Minibinder mutants against an eRF1 domain-containing protein

The target is an eRF1 domain-containing protein from Bacteroidota.

Target sequence: MALKEKIKKLATVTAGPCVSISLNTHRTRPASDKDKILLKNLLSQAEKQIVAEYGKRTVAPLLEKIATVENRVNENNNLDSLHVFLSNDMEEIIRTSWTVPEDRLNVSSTFNLRPLIKAYNRSKEYLILVLSQGGVQLYKALGDGIEEEVKSDGFPFEGSPYYIPNRAERSDAKRVDDLVREFFNQVDKAVVKVNQETELECVVVSTEDNFSKLMQVADKPDIYIGYTSIDYNNSKPHDVVKPGWEIMKQYMHEHRSEAIVEMKEAISKHKVLTDLQEIYRAAIDGNGEMLIVYDKFSQPVRMIDERNFELVQDTNQPDVINDIVSEIAWEVVSKGGKVFFTMQDEIKELDKIALKTRY

Starting binder sequence: MRDFVIYVANNMLDVAKDPRIRATAQRIKEAAQRGDLDELEKRIEEVEELLKNSDDEQLKFMLQFFQFLLKVMQR

Modelled complex:
């Protein structure tokens, strides 16, 4: 089940209590041993809180899940974070390739889905072009993982005419460079064709010199969002995807700065909402083009009806949604809008939340 | 791809002095011009054999391009 569908499923649960646990995890021992201890402590805290607030009778199925779910967590499958969602009727264990700012336990009438919504919003497909010793490979990546190797439009190119161990000693260096640039021209044409079919940006894994030669011949250089250096001995997909993802993350970070400028310009066009109730209505109507929100902004509400709510202070009440801000973000991103979670300093003029409308 | 094969063949003709290599490079060029992949493969294999014991790094470098381009064109 894809992350989007898991979020949809968890979002339908309104009959509390709902236990939401999020913690950072480690992919290897011995650091991963501490992850199990932390999870056990968070589960124990959840049990104590639930018994104190609800007693045992009405939450017996939830208490059994709390007592047993650790047996269903396999540390060999660890990514960067683990998320556990438990209710009387539901159990979900989800891993993401993103860390969380802090380990958290939440017990409320609804699940705390912000970590999953942020992971979904940050999911970015992109291309990784590898100029390795063994040839030229193109990969489709999602985050820090390889999804597939592209085996079309000439890929993979077998062999590495650009790998020249003693180039400085060659008497024909000018001819070699010209031939290598023409080779990169053919590689570029293949990447452009894949980009036309996928609309994905590309990170290049190569030496600086070879990246420079590729850029000299690129027909559409904006496809190539950056490069990272390669150790020719460690050019397998799992060796290159993490450095490639760091380049993509930096690129995405720069886009957040552009979003602030775009939002400020939209104010003059009267297309920006800052009232939380108006933002919510626009989001559920699919009128949210772009949301910028302070990362730590959370607001519990009580729903009056499907379109209206009132602000509340206490999160452990019937009919209270723990965090309407997360619901707004989910509605915007799931309906094709852009969502940017940012630090307070970047949106100080816009308070804590702003929505650019489509209309 | 045919144009790149022709480009490499012209570079080989500029460098090669051995009449056998020159004749084969000319046949590669002609095969590429008419899209004859079977002849192209045969002549590239012939150049590979002629260069097997050679220490001419320029010609061996150009052979790598012929081998790459042939594989791309055969897909």

All structures and effects described here are predictions from a structural model, plausible but untested by experiment.

1. Q: With the starting binder as the template, what do F4->L in helix 1 and F61->L in helix 4 do? A: The mutant is predicted to bind far more weakly. In the template, binder F4 rests against E182, F183 and Q186 on a target helix, while binder F61 lies among the target's nonpolar P161, I164, V176 and L179. Leucine is also hydrophobic but offers less surface. The mutant cannot be placed reliably, so its contacts cannot show which mutation is responsible. The template stays.

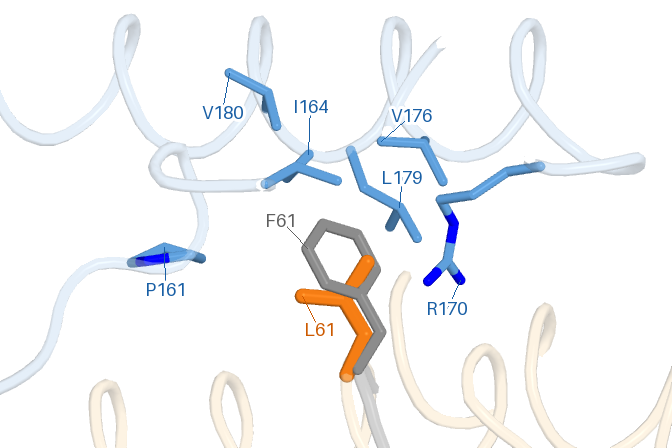
F61->L overlaid on the template's pose, with the old side chain in gray, the new one in orange, and target residues including P161, I164 and V176 in blue. Each close-up shows one of several predicted models, with close polar atoms joined by dashes; a bond that most other predictions lack is treated as absent in the text.

2. Q: What follows from K71->G and R75->Y near the binder's C terminus? A: Predicted affinity is much lower, and neither mutation is kept. Binder K71 forms a salt bridge with target E158, and binder R75 hydrogen-bonds to the backbone of target P156. The mutant has no dependable pose. Removing both basic side chains may release this target loop, and glycine may also loosen the end of helix 4.

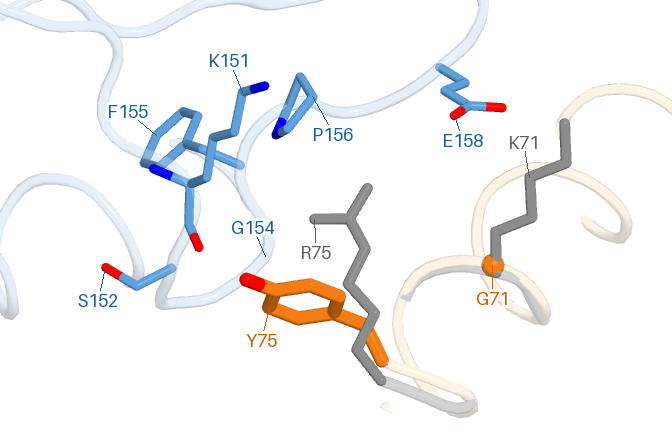
K71->G and R75->Y overlaid on the template's pose, near target G154, P156 and E158.

3. Q: How does F4->V fare together with Q64->F in helix 4? A: It scores far below the template, which stands. Binder Q64 has no consistent target partner, and no trustworthy arrangement emerges for the mutant. Valine may cover too little of target E182, F183 and Q186, but the new ring at position 64 could also interfere.

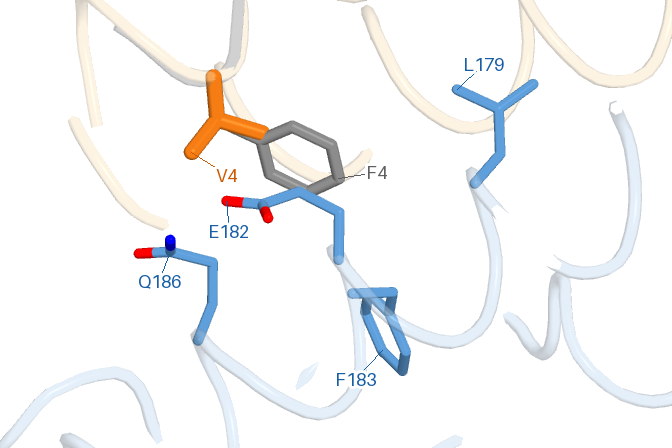
F4->V overlaid on the template's pose, beside target E182, F183 and Q186.

4. Q: What if F61->L is paired with L69->M, also in helix 4? A: This mutant is predicted to bind more tightly and becomes the template. Binder L61 keeps target I164 and V176 but gives up P161 and L179. Binder M69 grazes target F183, where L69 had no lasting contact, and binder Q58 now leans on target R175. The gain cannot be assigned to either mutation alone. Still, leucine is evidently acceptable at 61, which casts suspicion on F4->L in mutant 1.

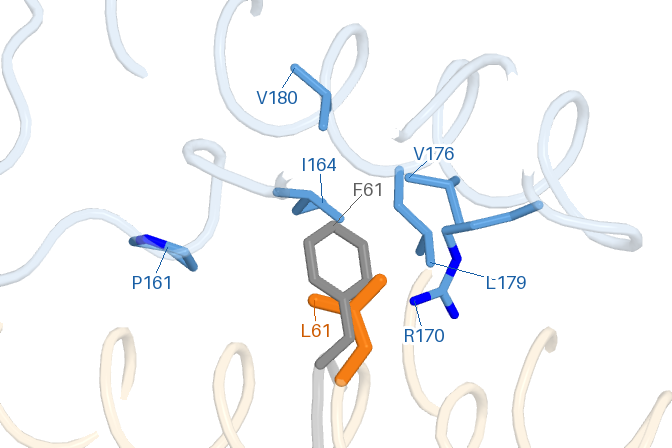
F61->L among target P161, I164, V176 and L179.

5. Q: What is the effect of F4->A with E57->T in helix 4? A: The pair is predicted to impair binding severely and is dropped. Binder E57 only brushes target R170 in the template, whereas binder F4 covers part of the target helix. Cutting that ring back to a methyl group seems the likelier cause, although there is no reliable pose to confirm it.

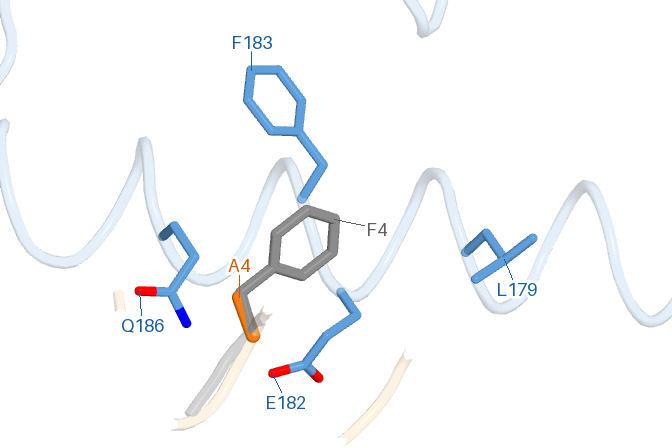
F4->A overlaid on the template's pose, facing target E182, F183 and Q186.

6. Q: How does the binder respond to D14->E in helix 1 and E57->D? A: Predicted affinity is about the same, so the template is unchanged. The longer binder E14 forms a salt bridge with target R175, which D14 only skims. Binder D57 stays in marginal contact with target R170, as E57 does. Both mutations preserve charge, and the added salt bridge brings no evident net benefit.

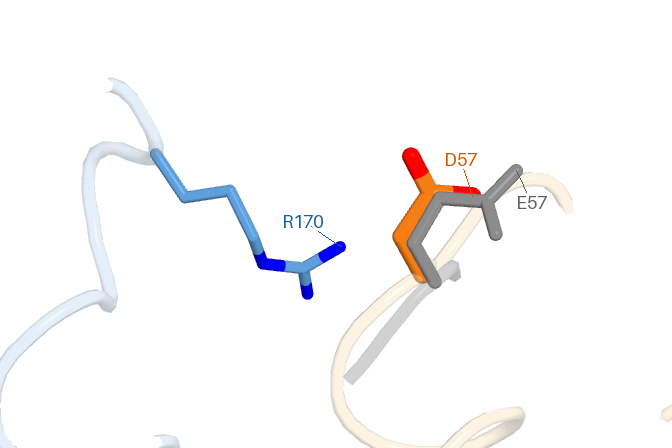
E57->D next to target R170.

7. Q: What comes of M1->H at the N terminus and E57->F? A: The mutant scores far below the template and is set aside. Binder M1 lies against target F157, and its backbone hydrogen-bonds to target Q186. Histidine is more polar and less flexible, while F57 puts a bulky ring where an acid borders target R170. Either could be harmful, but the mutant's placement is too uncertain to tell.

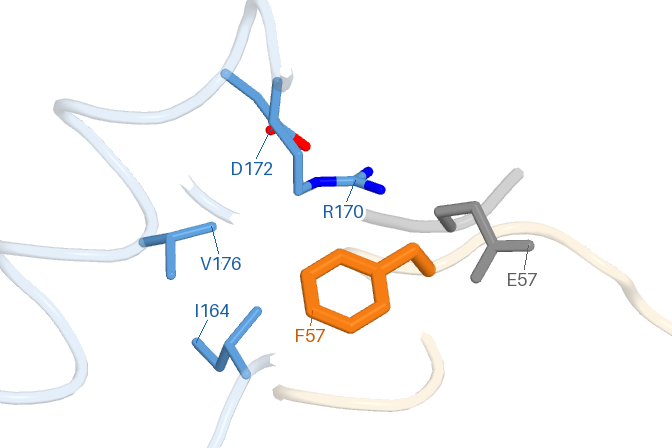
E57->F with target I164, R170, D172 and V176.

8. Q: What do L61->S and R75->K do together? A: Binding is predicted to be far weaker, and the template remains. No credible pose is found. Serine puts a small polar group where binder L61 meets target I164 and V176, probably sacrificing hydrophobic contact. Lysine retains the charge of binder R75 but may not reproduce its hydrogen bonds to the backbone of target G154 and P156.

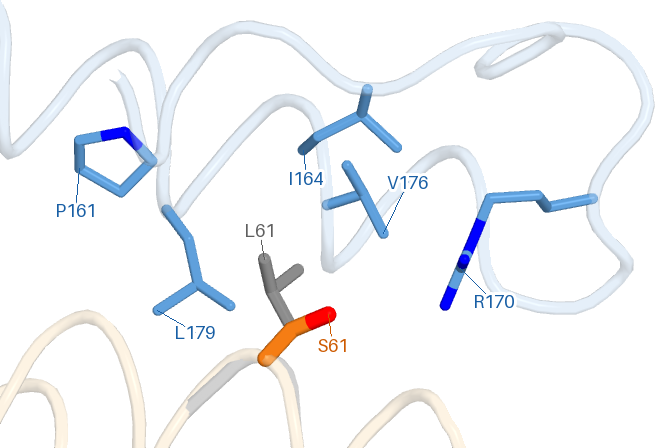
L61->S overlaid on the template's pose, among target P161, I164, V176 and L179.

9. Q: How does F4->Y with R75->D compare? A: Its predicted affinity is much lower, so it is not carried forward. Tyrosine adds a hydroxyl to the ring facing the target helix. Aspartate cannot donate arginine's hydrogen bonds to the target backbone, and it may be repelled by nearby target E158. These remain inferences, since the mutant has no well-defined position on the target.

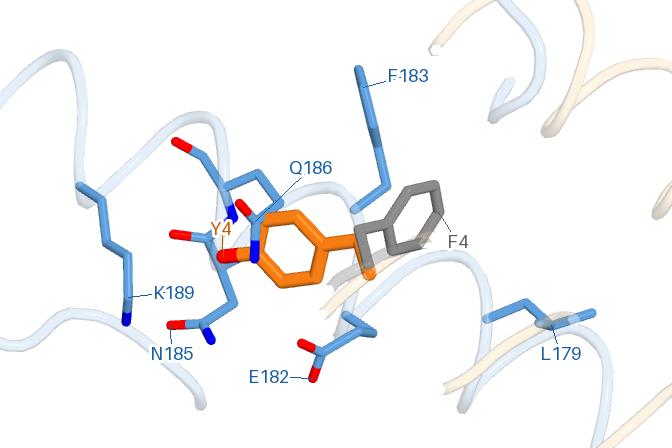
F4->Y overlaid on the template's pose, near target E182, F183, N185 and Q186.

10. Q: What happens with M1->S and, in helix 4, Q58->L? A: The mutations are predicted to improve binding, and both enter the template. Binder S1 loses methionine's contact with target F157 and only grazes Q186. Binder L58 rests on target R175 without glutamine's hydrogen bond or its contact with target D172. Leucine may suit the nonpolar stem of that arginine. The pose also shifts: binder L61 and Q64 reach target P161, L61 leaves target V176, and binder F68 trades target E158 and G159 for G154. The benefit could come from either mutation or from the overall resettling.

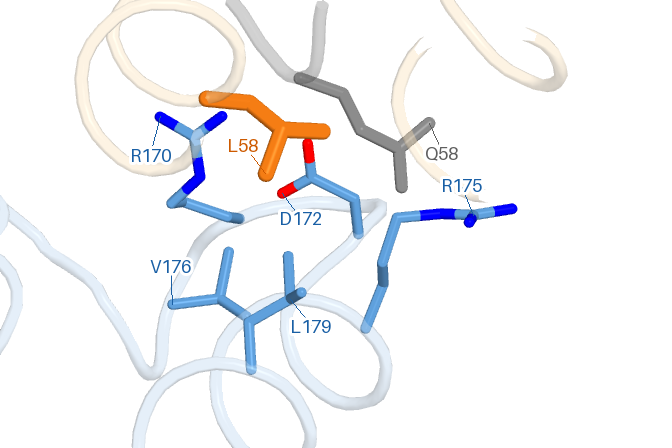
Q58->L beside target D172, R175 and V176.

11. Q: What results from N11->I and V15->K in helix 1? A: The mutant scores about level with the template, which is retained. Binder I11 replaces a hydrogen bond to target R175 with nonpolar contact and still touches target L179. Binder K15 leaves R175 to meet target D172 and hydrogen-bond to the backbone of target S171. As the pose moves, binder Y7 exchanges target E182 for R175 and D178, binder F4 exchanges target Q186 for L179, and binder F65 loses target F183. The gains and losses appear to cancel.

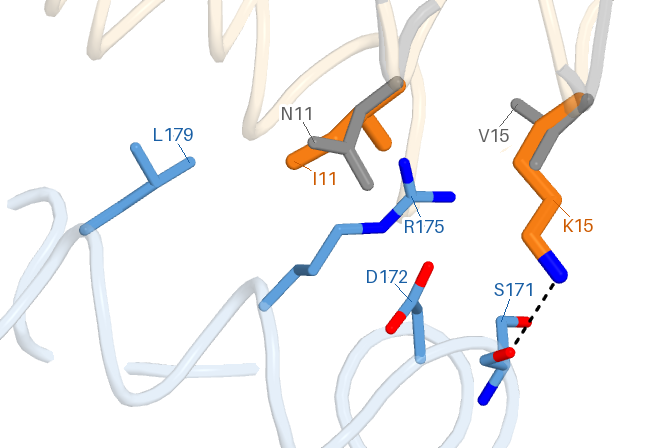
N11->I and V15->K near target S171, D172, R175 and L179, with the old binder overlaid on the new pose.

12. Q: What do Y7->N and D14->N, both in helix 1, do? A: The mutant is predicted to bind more weakly and is not kept. Binder Y7 spreads its ring over target L179 and E182, whereas N7 offers only a hydrogen bond to E182. Binder D14 forms a salt bridge with target R175 in this template, and neutral N14 has no stable partner. The new hydrogen bond apparently fails to repay the combined loss of packing and charge pairing.

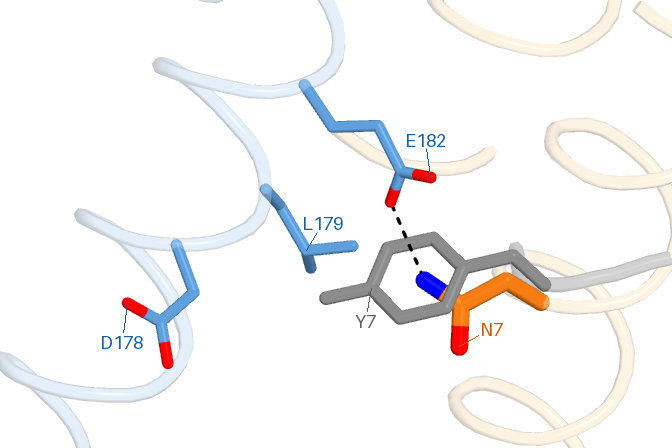
Y7->N facing target D178, L179 and E182.

13. Q: How does F4->Y fare alongside K71->F? A: It scores far below the template, which stays. Binder Y4 keeps target E182 and Q186, adds F183 and hydrogen-bonds to the backbone of target L179. Binder K71 touches target G154 and bonds to the P156 backbone, but F71 merely skims target P156 and E158. Elsewhere, binder S1, L61 and R75 gain contacts, while binder F68 loses target G154. Losing the lysine may matter, but the contacts do not explain so large a drop.

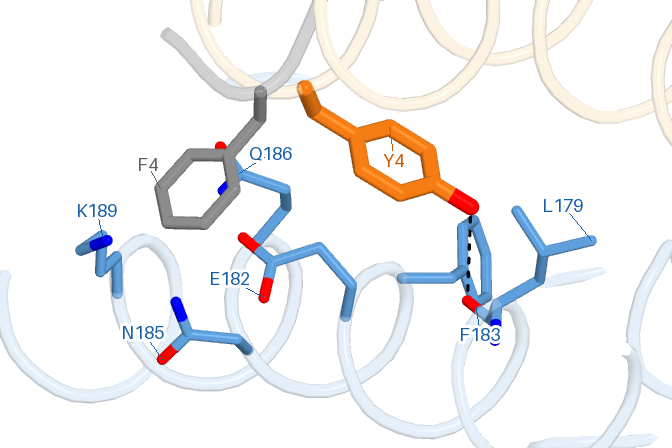
F4->Y with target L179, E182, F183 and Q186.

14. Q: What is the effect of F4->I with F68->V in helix 4? A: Predicted affinity is higher, and the mutant becomes the template. Binder I4 holds target E182 and Q186 as F4 does. Binder V68 keeps target F157 and F183 and swaps G154 for G159. Binder K71 exchanges its bond to the target P156 backbone for a salt bridge with target E158, and binder V72 reaches target F157. The smaller residue at 68 may let helix 4 settle against the target loop, though the two mutations are not tested separately.

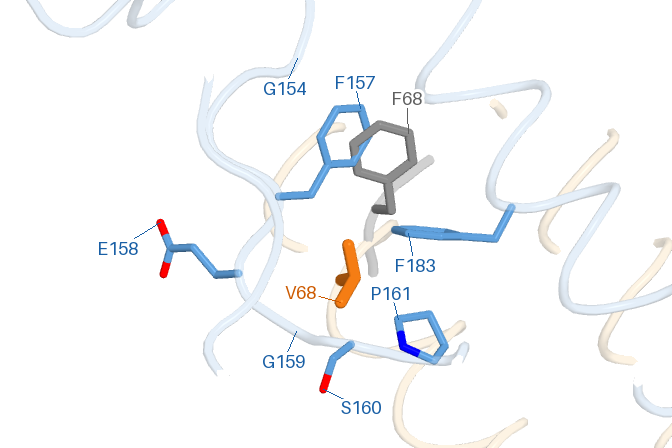
F68->V among target G154, F157, G159 and F183.

The best design overall is mutant 14, which carries M1->S, F4->I, Q58->L, F61->L, F68->V and L69->M. It is predicted to bind far more tightly than the starting binder, and its interface is modelled with confidence.

Final binder sequence: SRDIVIYVANNMLDVAKDPRIRATAQRIKEAAQRGDLDELEKRIEEVEELLKNSDDELLKLMLQFFQVMLKVMQR

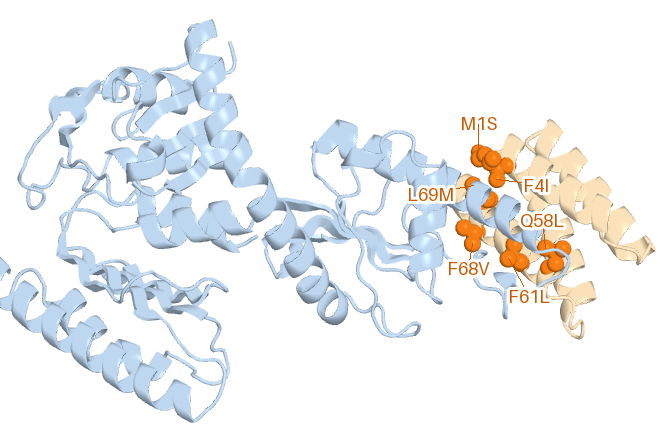
The final complex, with the target in pale blue, the binder in pale orange, and side chains that differ from the start as orange spheres.

The predictions favor a binder that covers both the target helix spanning R175 to Q186 and the loop before it, with a hydrophobic centre and polar edges. On binder helix 1, I4 and Y7 cover target L179, E182 and Q186, while binder N11 and D14 give target R175 a hydrogen bond and a salt bridge. That edge is tolerant, as mutants carrying E14, or I11 with K15, score about the same as their templates. Binder position 4 appears more selective. Phenylalanine and isoleucine are accepted, whereas mutants with alanine, valine, leucine or tyrosine score far lower, always with a second mutation present.

On binder helix 4, the favored side chains are nonpolar and mostly moderate in size. Binder L58 sits by target D172, binder L61, M62 and F65 cover the patch around target P161, I164, L179 and F183, and binder V68 and V72 meet target F157. At the C terminus, the predictions favor basic binder K71 and R75, which engage target E158 and the neighbouring backbone. Within the limits of paired mutations, they argue against replacing those basic residues, putting small polar side chains at binder positions 7 or 61, and removing the negative charge at 14 or 57.